# Reading a nanobody interface on YgiN

An arginine on a helix of the quinol monooxygenase YgiN, from Actinomycetota, marks a site where charged side chains mingle with prolines, methionines and leucines. The binder aimed at it is a 112-residue nanobody. All structures and binding outcomes here are computational estimates, and none has been measured.

Target sequence: MHVMIRSKVGAEHVERSLELLREVYAELDRVRPERLRYASYQLDDKVTFVAFAEMDGPEVLRPLEAFQRYRAALDEFCEDPPELTMLDEVGSYGFR

Starting nanobody: EVQLVESGGGLVQAGGSLRLSCVASGIDLSRNALAWYRQPPGNERDWVATITRRGTHYADSVKGRFTVSRDNAKNTLYLQMNSLEPEDTATYYCWDWYKDIWGQGTLVTVSS

Predicted starting complex, target first:
């Protein structure tokens, strides 16, 4: 399945959000889960983050401790809960 | 503090219908993405359906037979299962994507 996650953090939490995301990607580079594709983007407003994920279900994320720390921190950082949107892939180009 | 409690499972004959409920406490279901998963005996959990603020989405295996909905006043998620088949036999779980919280599950057995 393909999903998009949109998160808006308080401006005072932006640096910590980026630090936690760097830990997530360090974990992904180490663990290299085969059934996950994941990408994160910071929007021009600096406070909004968008992630795209392709996975079969949530179980692939559960053992990822850095990811779980990041997800838990969003409870404090976001005034509104992150929004999940289900996607249908139309196509892709240039992504690895 | 955050809890999801499934109910409504039981034994039903093939071709029959069943409605599952998931009552939430400690979260506002109207703002969260919620899903139904099922675990057939001896197998991994499979995605069944998701409801978001924008709509509903279904696995191909249940599309047209199952309907997910919610009642925000009761903070309750529903799964209406019609035209049940023996292959639908599983423990059904509701799941809150954002908090990564599962209910305890409710068993559905579909007999031939």
């Amino acid at each position: 399945m393909h999903v998009m996650i949109r998160s808006k953090v308080g401006a005072e939490h932006v640096e910590r959000s980026l630090e936690l995301l760097r830990e997530v990607y360090a974990e992904l580079d180490r663990v290299r889960p085969e059934r996950l594709r994941y990408a994160s983007y910071q929007l021009d407003d600096k406070v909004t983050f968008v992630a795209f994920a392709e996975m079969d279900g949530p179980e692939v994320l559960r053992p990822l401790e850095a990811f779980q720390r990041y997800r838990a921190a969003l409870d404090e950082f976001c005034e509104d809960p992150p929004e999940l949107t289900m996607l249908d892939e139309v196509g892709s180009y240039g992504f690895r | 503090e955050v809890q999801l409690v499934e109910s409504g499972g039981g034994l039903v004959q093939a071709g029959g219908s069943l409605r599952l409920s998931c009552v939430a406490s400690g979260i506002d279901l109207s703002r969260n993405a919620l899903a139904w998963y099922r675990q057939p005996p001896g197998n991994e959990r499979d995605w069944v359906a998701t409801i978001t603020r924008r709509g509903t989405h279904y696995a191909d295996s249940v599309k047209g037979r199952f309907t997910v909905s919610r009642d925000n006043a009761k903070n309750t998620l529903y799964l209406q299962m019609n035209s049940l088949e023996p292959e639908d036999t599983a423990t059904y779980y509701c799941w809150d994507w954002y908090k990564d919280i599962w209910g305890q599950g409710t068993l559905v057995t579909v007999s031939s």

Numbering runs sequentially along each chain and follows no antibody scheme. Each variant is made from the best design so far, the incumbent, and compared with it. Mutations are always in the nanobody.

## 1. H57N/Y98D

What happens when CDR2 takes H57N and CDR3 takes Y98D?

Predicted binding is far weaker. In the incumbent, H57 lies against the target's M86, while Y98 covers target P81 and P82 and hydrogen-bonds to D75. The variant has no reliable pose, so its contacts are unknown. Aspartate plausibly suits this spot poorly, removing a ring and bringing negative charge near the target's D75, but N57 may contribute too.

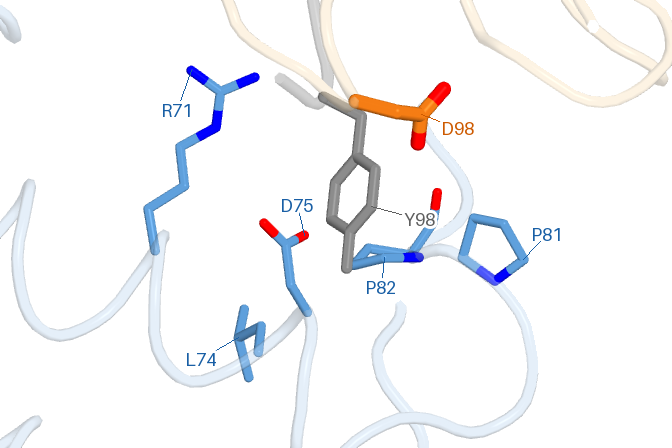
Y98D is shown with the old side chain in gray, the new one in orange, and target R71, L74, D75, P81 and P82 in blue. The close-ups each come from a single predicted structure, whose polar contacts are dashed; the text follows the consensus of the predictions, so the two can differ.

## 2. R53H/W97V

How does the nanobody fare with R53H in CDR2 and W97V in CDR3?

It ranks far worse. R53 forms a salt bridge with E83 on a target strand, and W97 spreads over target I5, P82 and L84. No placement of the variant is trustworthy. Histidine is mostly uncharged and valine covers much less surface than tryptophan, so either loss could matter.

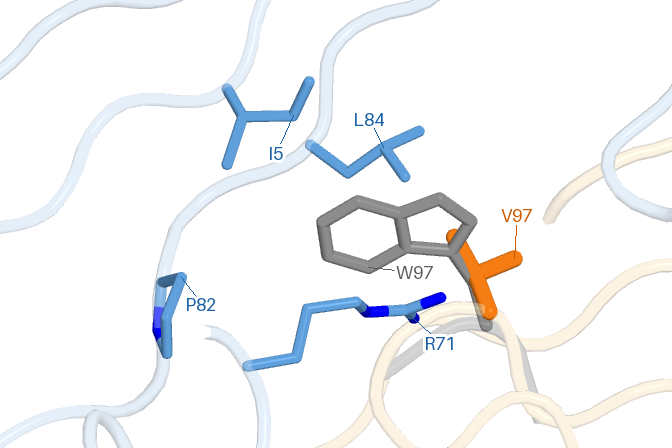
W97V appears with target I5, R71, P82 and L84.

## 3. R54Y/W97M

What does R54Y in CDR2 do alongside W97M?

The modelled interaction gets weaker. Y54 replaces a salt bridge to target E83 with a hydrogen bond and packs against E83 and T85. M97 keeps target L84 but misses I5 and P82, suggesting that a flexible chain fills this patch less well than a broad ring. Although Y98 now leans on target R71, it loses its bond to D75; binder D100 also loses its R71 salt bridge, and W47 leaves target M86.

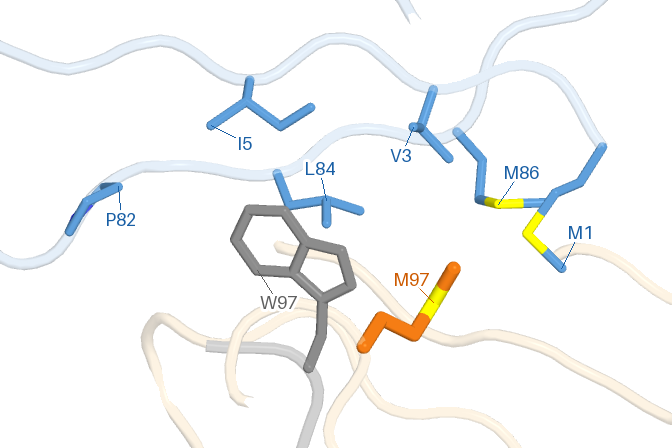
W97M is drawn among target M1, V3, I5, P82, L84 and M86.

## 4. W97R/D100T

How do the CDR3 mutations W97R/D100T affect the complex?

They are predicted to destabilize it severely. The incumbent's D100 pairs with the target's helical R62 and R71, salt bridges that threonine cannot make. R97 would put a charge where tryptophan meets nonpolar side chains. Both explanations are inferences, since the variant cannot be placed with confidence.

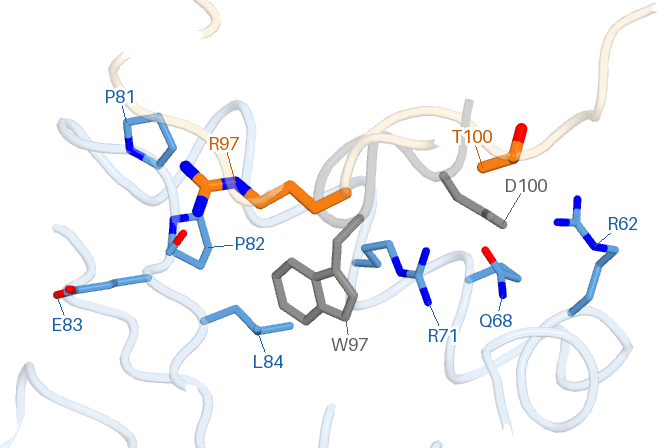
W97R/D100T is laid onto the earlier design's pose, beside target R62, R71, P82 and L84.

## 5. A33T/R54N/H57I/D100E

What follows from A33T/R54N/H57I/D100E, which spans all three CDRs?

This variant is predicted to bind worse. T33 stays on target L84, and I57 touches M1 as well as M86. N54 trades the E83 salt bridge for contact with target T85 and M86, including a backbone hydrogen bond. The longer E100 pairs with target R71 but not R62. The pose shifts, bringing framework Y37 to target E59 while W47 and T50 leave M86 and W97 leaves I5. That lost packing may outweigh the gains.

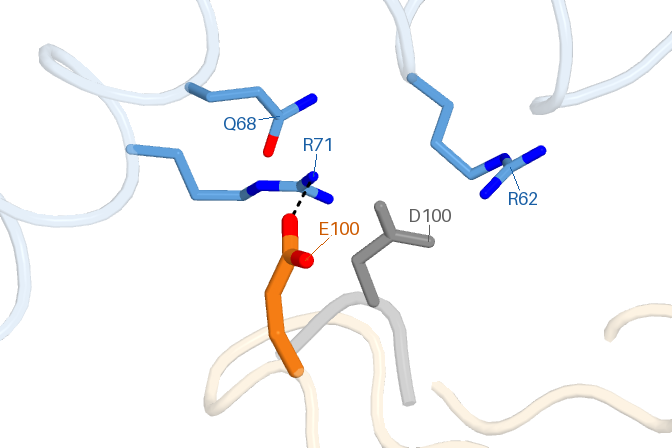
D100E is seen near target R62, Q68 and R71.

## 6. N32I/D100Q

Where does the design stand with N32I in CDR1 and D100Q?

Predicted binding is essentially unchanged. I32 reaches target P81, where asparagine has no lasting contact. Q100 gives up the salt bridges but stays against target R71 and hydrogen-bonds to Q68 and, through its backbone, R62. Binder W97 moves from target I5 to M1 and M55, and T52 settles on L84. A negative charge at 100 thus seems dispensable when other contacts compensate. The incumbent stays.

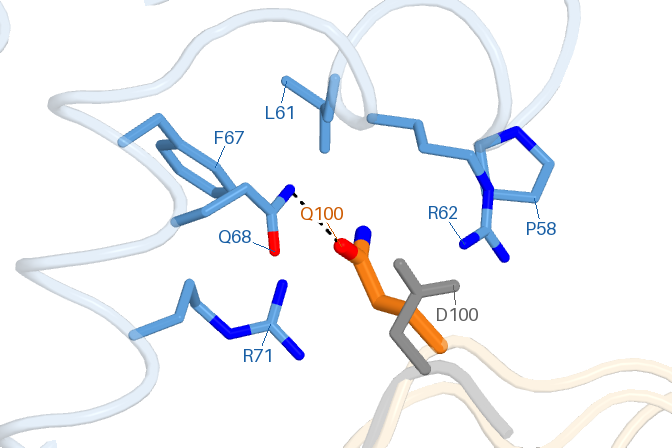
D100Q is shown with target R62, F67, Q68 and R71.

## 7. R54K/Y98V

What is the effect of R54K/Y98V?

The variant ranks worse and has no dependable pose. Lysine preserves the charge that R54 offers target E83, though with less reach. Valine has neither tyrosine's flat face for target P81 and P82 nor its hydroxyl for D75. The lost ring is the likelier cause, but it is not tested alone.

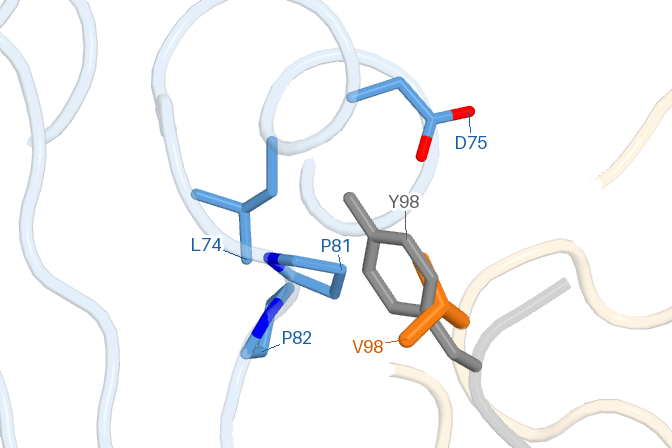
Y98V appears beside target L74, D75, P81 and P82.

## 8. T52S/R53H

How does CDR2 respond to T52S/R53H?

The modelled interaction gets much weaker, and no convincing pose emerges. T52 only grazes target L84 and M86, and serine removes just a methyl group. H53 probably forfeits the salt bridge to target E83. Contacts alone hardly explain so large a drop; the loop's shape may also change.

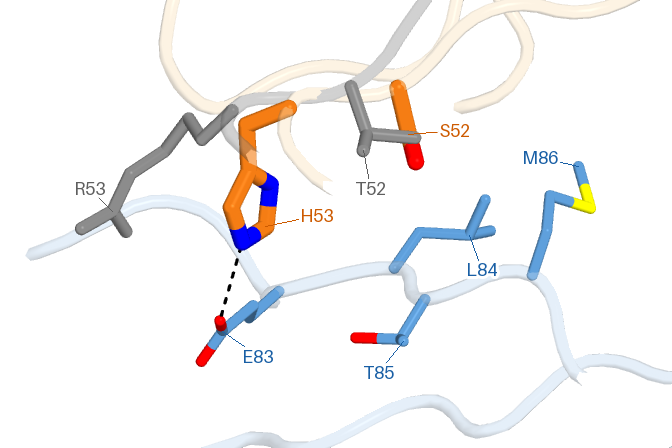
T52S/R53H is drawn along target E83, L84, T85 and M86.

## 9. A33V/Y98S/K99E/D100E

What comes of combining A33V with the CDR3 run Y98S/K99E/D100E?

The combination is predicted to destabilize the complex greatly, leaving the pose uncertain. Valine adds bulk where A33 meets target L84, serine removes the ring over the target's prolines, and E100 lengthens the acid facing its arginines. K99E reverses a charge that pairs with target D75, likely turning attraction into repulsion. The individual costs cannot be separated.

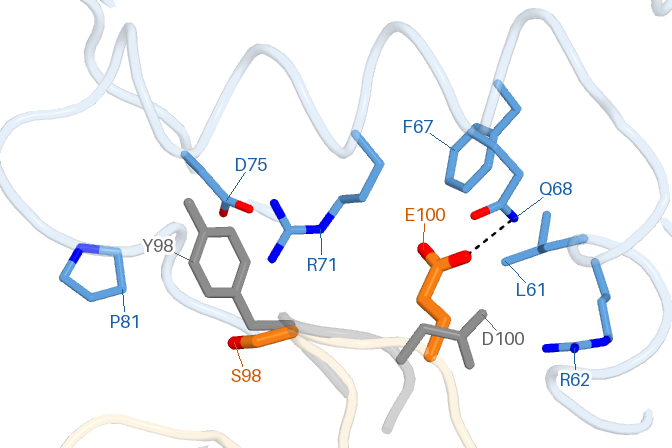
Y98S/D100E is shown with target R62, R71, D75 and P81.

## 10. R53H/H57V/Y98W/D100S

How does R53H/H57V/Y98W/D100S compare with the incumbent?

Predicted binding is weaker. W98 fits well, touching target R71, L74 and P82 and hydrogen-bonding to D75 and, by its backbone, R71. However, H53 meets target E83 without a salt bridge, V57 only brushes M86, and S100 hardly reaches the helices. Binder Y37 gains target M1, and W97 exchanges I5 for M1 and M55. A different aromatic at 98 appears compatible with the site, while the shortened side chains may account for the decline.

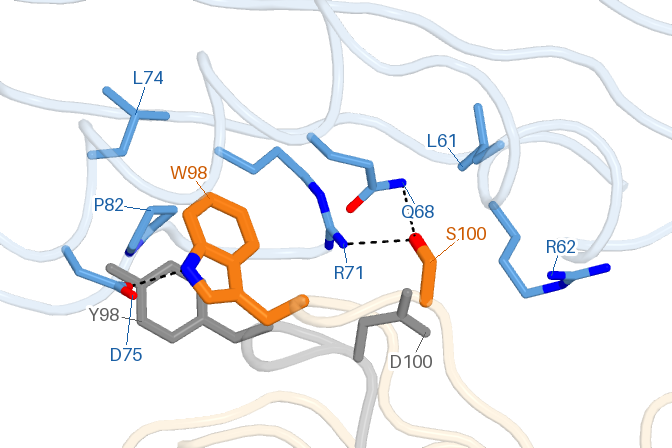
Y98W/D100S is seen among target R62, R71, L74, D75 and P82.

## 11. H57I/Y98Q

What happens with H57I/Y98Q?

The nanobody is predicted to bind far worse, with no reliable placement. I57 can pack on target M86, as variant 5 shows, so suspicion falls on Q98. Glutamine could still hydrogen-bond to target D75, but it offers no ring to the prolines.

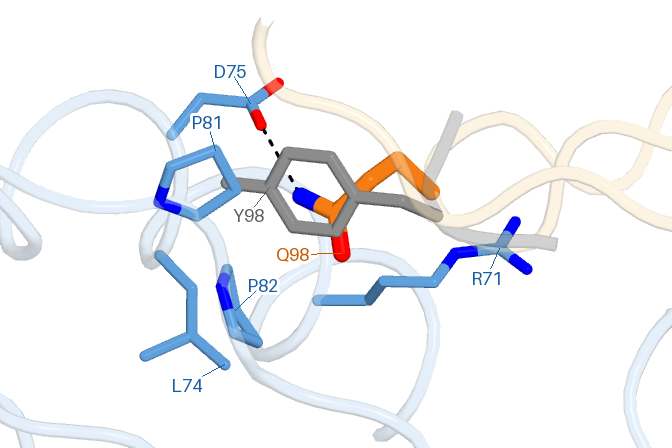
Y98Q appears with target R71, L74, D75, P81 and P82.

## 12. T50S/T52N/Y98A/K99N

What do T50S/T52N in CDR2 and Y98A/K99N in CDR3 do together?

The variant ranks far worse, and its contacts cannot be read reliably. S50 trims a side chain resting on target M86, and N52 brings an amide near L84. A98 strips away the cover for the target's prolines, while N99 removes the charge facing D75. Both loops probably lose their hold.

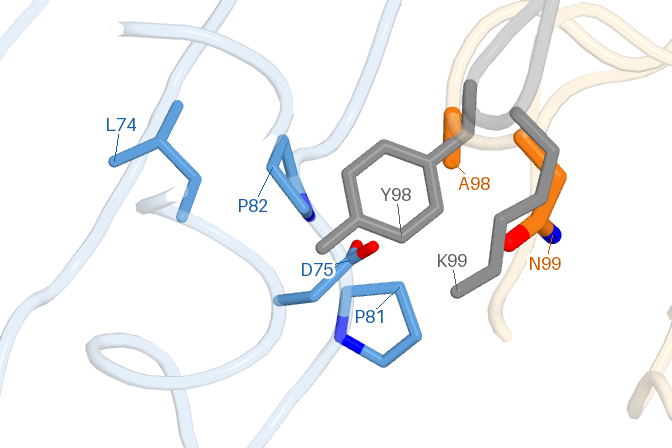
Y98A/K99N is drawn near target L74, D75, P81 and P82.

## 13. R54L/D100F

How does the complex respond to R54L/D100F?

The pair is predicted to stabilize it. L54 abandons the salt bridge to target E83 and only skims the strand. F100 also gives up salt bridges, but nestles among target P58, L61, R62, F67 and R71, with a backbone hydrogen bond to R62. Binder W95 gains target R62, and W97 shifts from I5 to M1 and M55.

F100 is the likelier source of the gain, because this charged-looking spot also offers nonpolar side chains and arginine stems for a ring to lie against. Both mutations carry forward in the new incumbent.

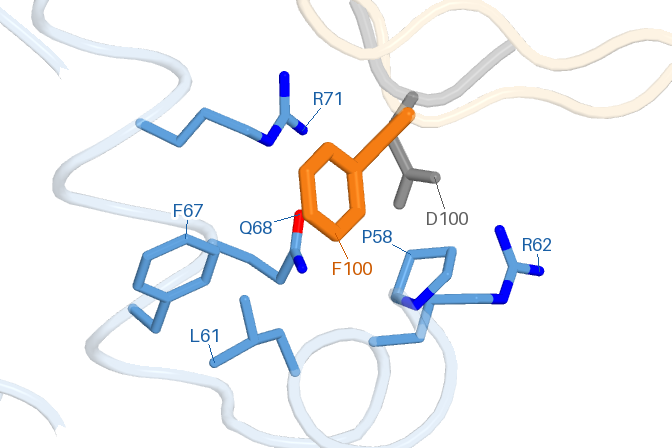
D100F is shown among target P58, L61, R62, F67, Q68 and R71.

## 14. H57Y/Y98F

What does H57Y/Y98F do to this incumbent?

The modelled interaction gets stronger. The larger Y57 extends histidine's contact with target M86 to T85. F98 keeps target P82 and a backbone hydrogen bond to R71, though it lets go of P81. The incumbent's Y98 already lacks its bond to target D75, so dropping the hydroxyl probably costs little. Binder Y37 gains target M1 as A33 leaves L84. The mutations share the credit, and both are kept.

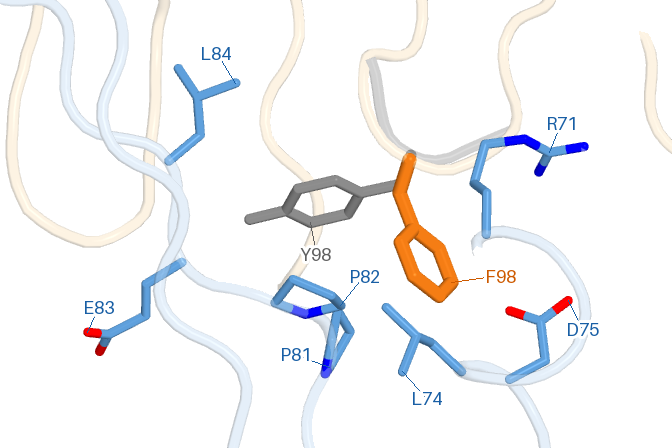
Y98F appears beside target R71, D75, P81 and P82.

## 15. T52R/R53Y/L54N/F98L

What results from T52R/R53Y/L54N in CDR2 together with F98L?

Predicted binding is much weaker, and the pose is unresolved. Arginine may crowd the spot where T52 now rests on target L84. Y53 cannot keep the salt bridge to target E83, while N54 replaces a leucine that scarcely reaches T85. L98 is nonpolar but lacks a flat face for target P82, and no variant so far without an aromatic at 98 has a dependable pose.

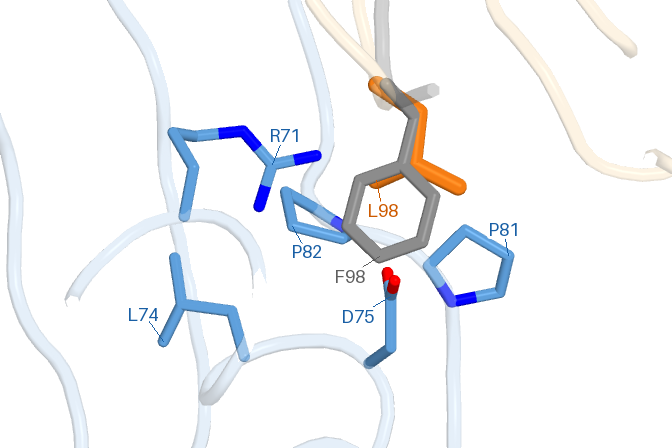
F98L is drawn with target R71, L74, D75, P81 and P82.

## 16. N32H/R53L/L54R/G55S

How does the design fare with N32H in CDR1 and R53L/L54R/G55S in CDR2?

It is predicted to bind better. L53 leaves target E83 to pack on P81, and the restored R54 takes over the salt bridge. Neither H32 nor S55 holds a steady contact. Binder A33 regains target L84, W97 adds M86, and F98 replaces F100 against R71.

One arginine seems enough for target E83, freeing its neighbor for nonpolar packing, although no mutation is isolated here. All four pass into the new incumbent.

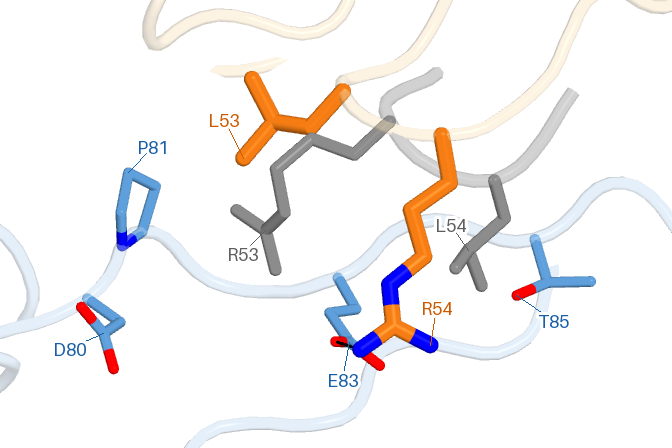
R53L/L54R is seen with target D80, P81, E83 and T85.

## 17. R31L/W95Y

What is the effect of R31L in CDR1 with W95Y in CDR3?

The variant ranks worse. L31 keeps target P81 but cannot make arginine's hydrogen bond to the backbone of E79. Y95 stays on target P58 and trades R62 for packing and a hydrogen bond with E59. Although F100 gains target P58, binder Y37 loses it, L53 leaves P81 and W97 leaves M55. The new bond apparently does not repay these losses.

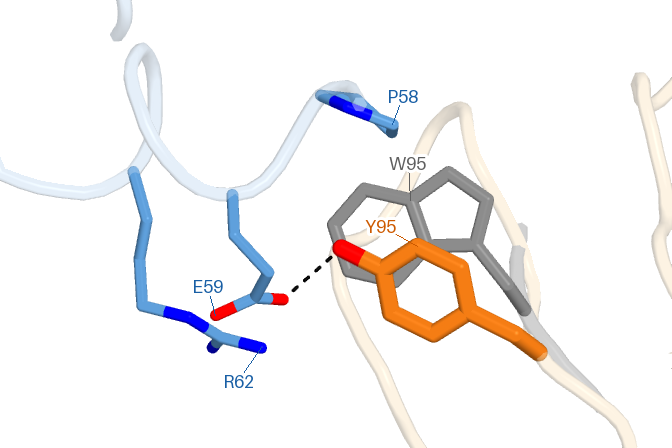
W95Y is shown beside target P58, E59 and R62.

## 18. A33V/T50E

What happens when the incumbent takes A33V/T50E?

The modelled interaction gets far weaker, and the nanobody adopts a different pose. V33 moves from target L84 to M1 and P58. E50 leaves target M86 for P58, forming a salt bridge with R62 and a hydrogen bond to the backbone of E59, yet sitting near E59's like charge. Extra bulk and an acid probably fit poorly against the nonpolar strand residues of the original pose.

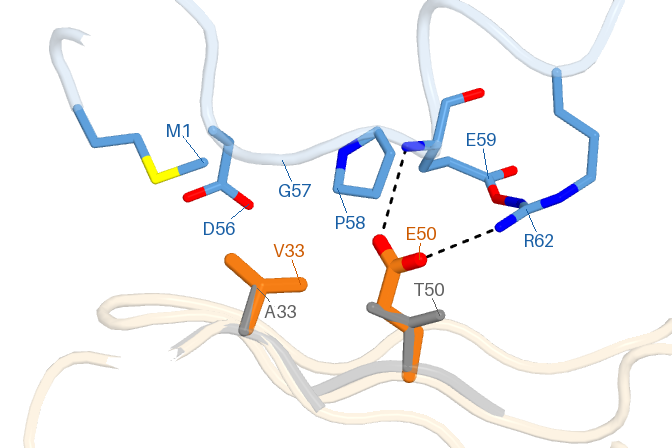
A33V/T50E is drawn with target M1, P58, E59 and R62, with the old binder laid onto the new pose.

## What YgiN asks of a binder

Variant 16 is the best design overall and ranks far better than the start, with a confidently predicted interface. Its net changes are N32H/R53L/G55S/H57Y/Y98F/D100F.

Final nanobody: EVQLVESGGGLVQAGGSLRLSCVASGIDLSRHALAWYRQPPGNERDWVATITLRSTYYADSVKGRFTVSRDNAKNTLYLQMNSLEPEDTATYYCWDWFKFIWGQGTLVTVSS

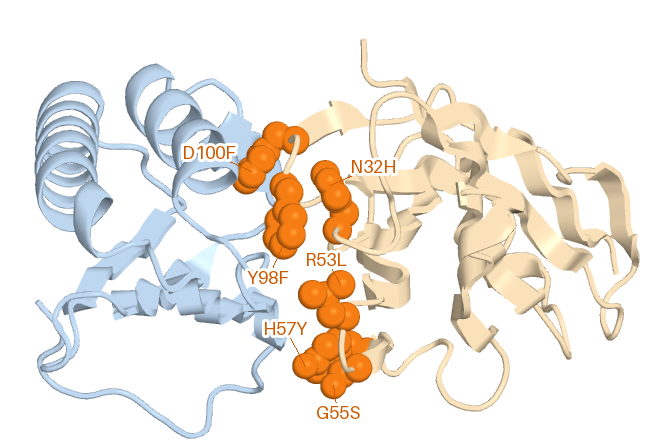
The whole final complex shows the target in pale blue, the binder in pale orange, and side chains that differ from the start as orange spheres.

The predictions favor an aromatic CDR3. Binder W97 covers the target's M1, V3, M55, P58, L84 and M86; F98 lies against R71 and P82; F100 fits among L61, R62, F67 and Q68; and W95 meets P58 and R62.

Along the target's strand from L84 to M86, they favor compact, uncharged binder residues at 33, 50 and 52, flanked by W47 and Y57. Around this core, binder R54 pairs with target E83, K99 pairs with D75, R31 bonds to the backbone of E79, and L53 covers P81. Framework Y37 and W102 meet the helix at target P58 and E59.

Because mutations come in groups, the warnings are inferences. The predictions argue against replacing W97, using a nonaromatic residue at 98, removing the positive charge at 99, or adding bulk and charge at 33, 50 and 52. At 100, facing the target's arginines, they favor a well-packed ring over the complementary acid.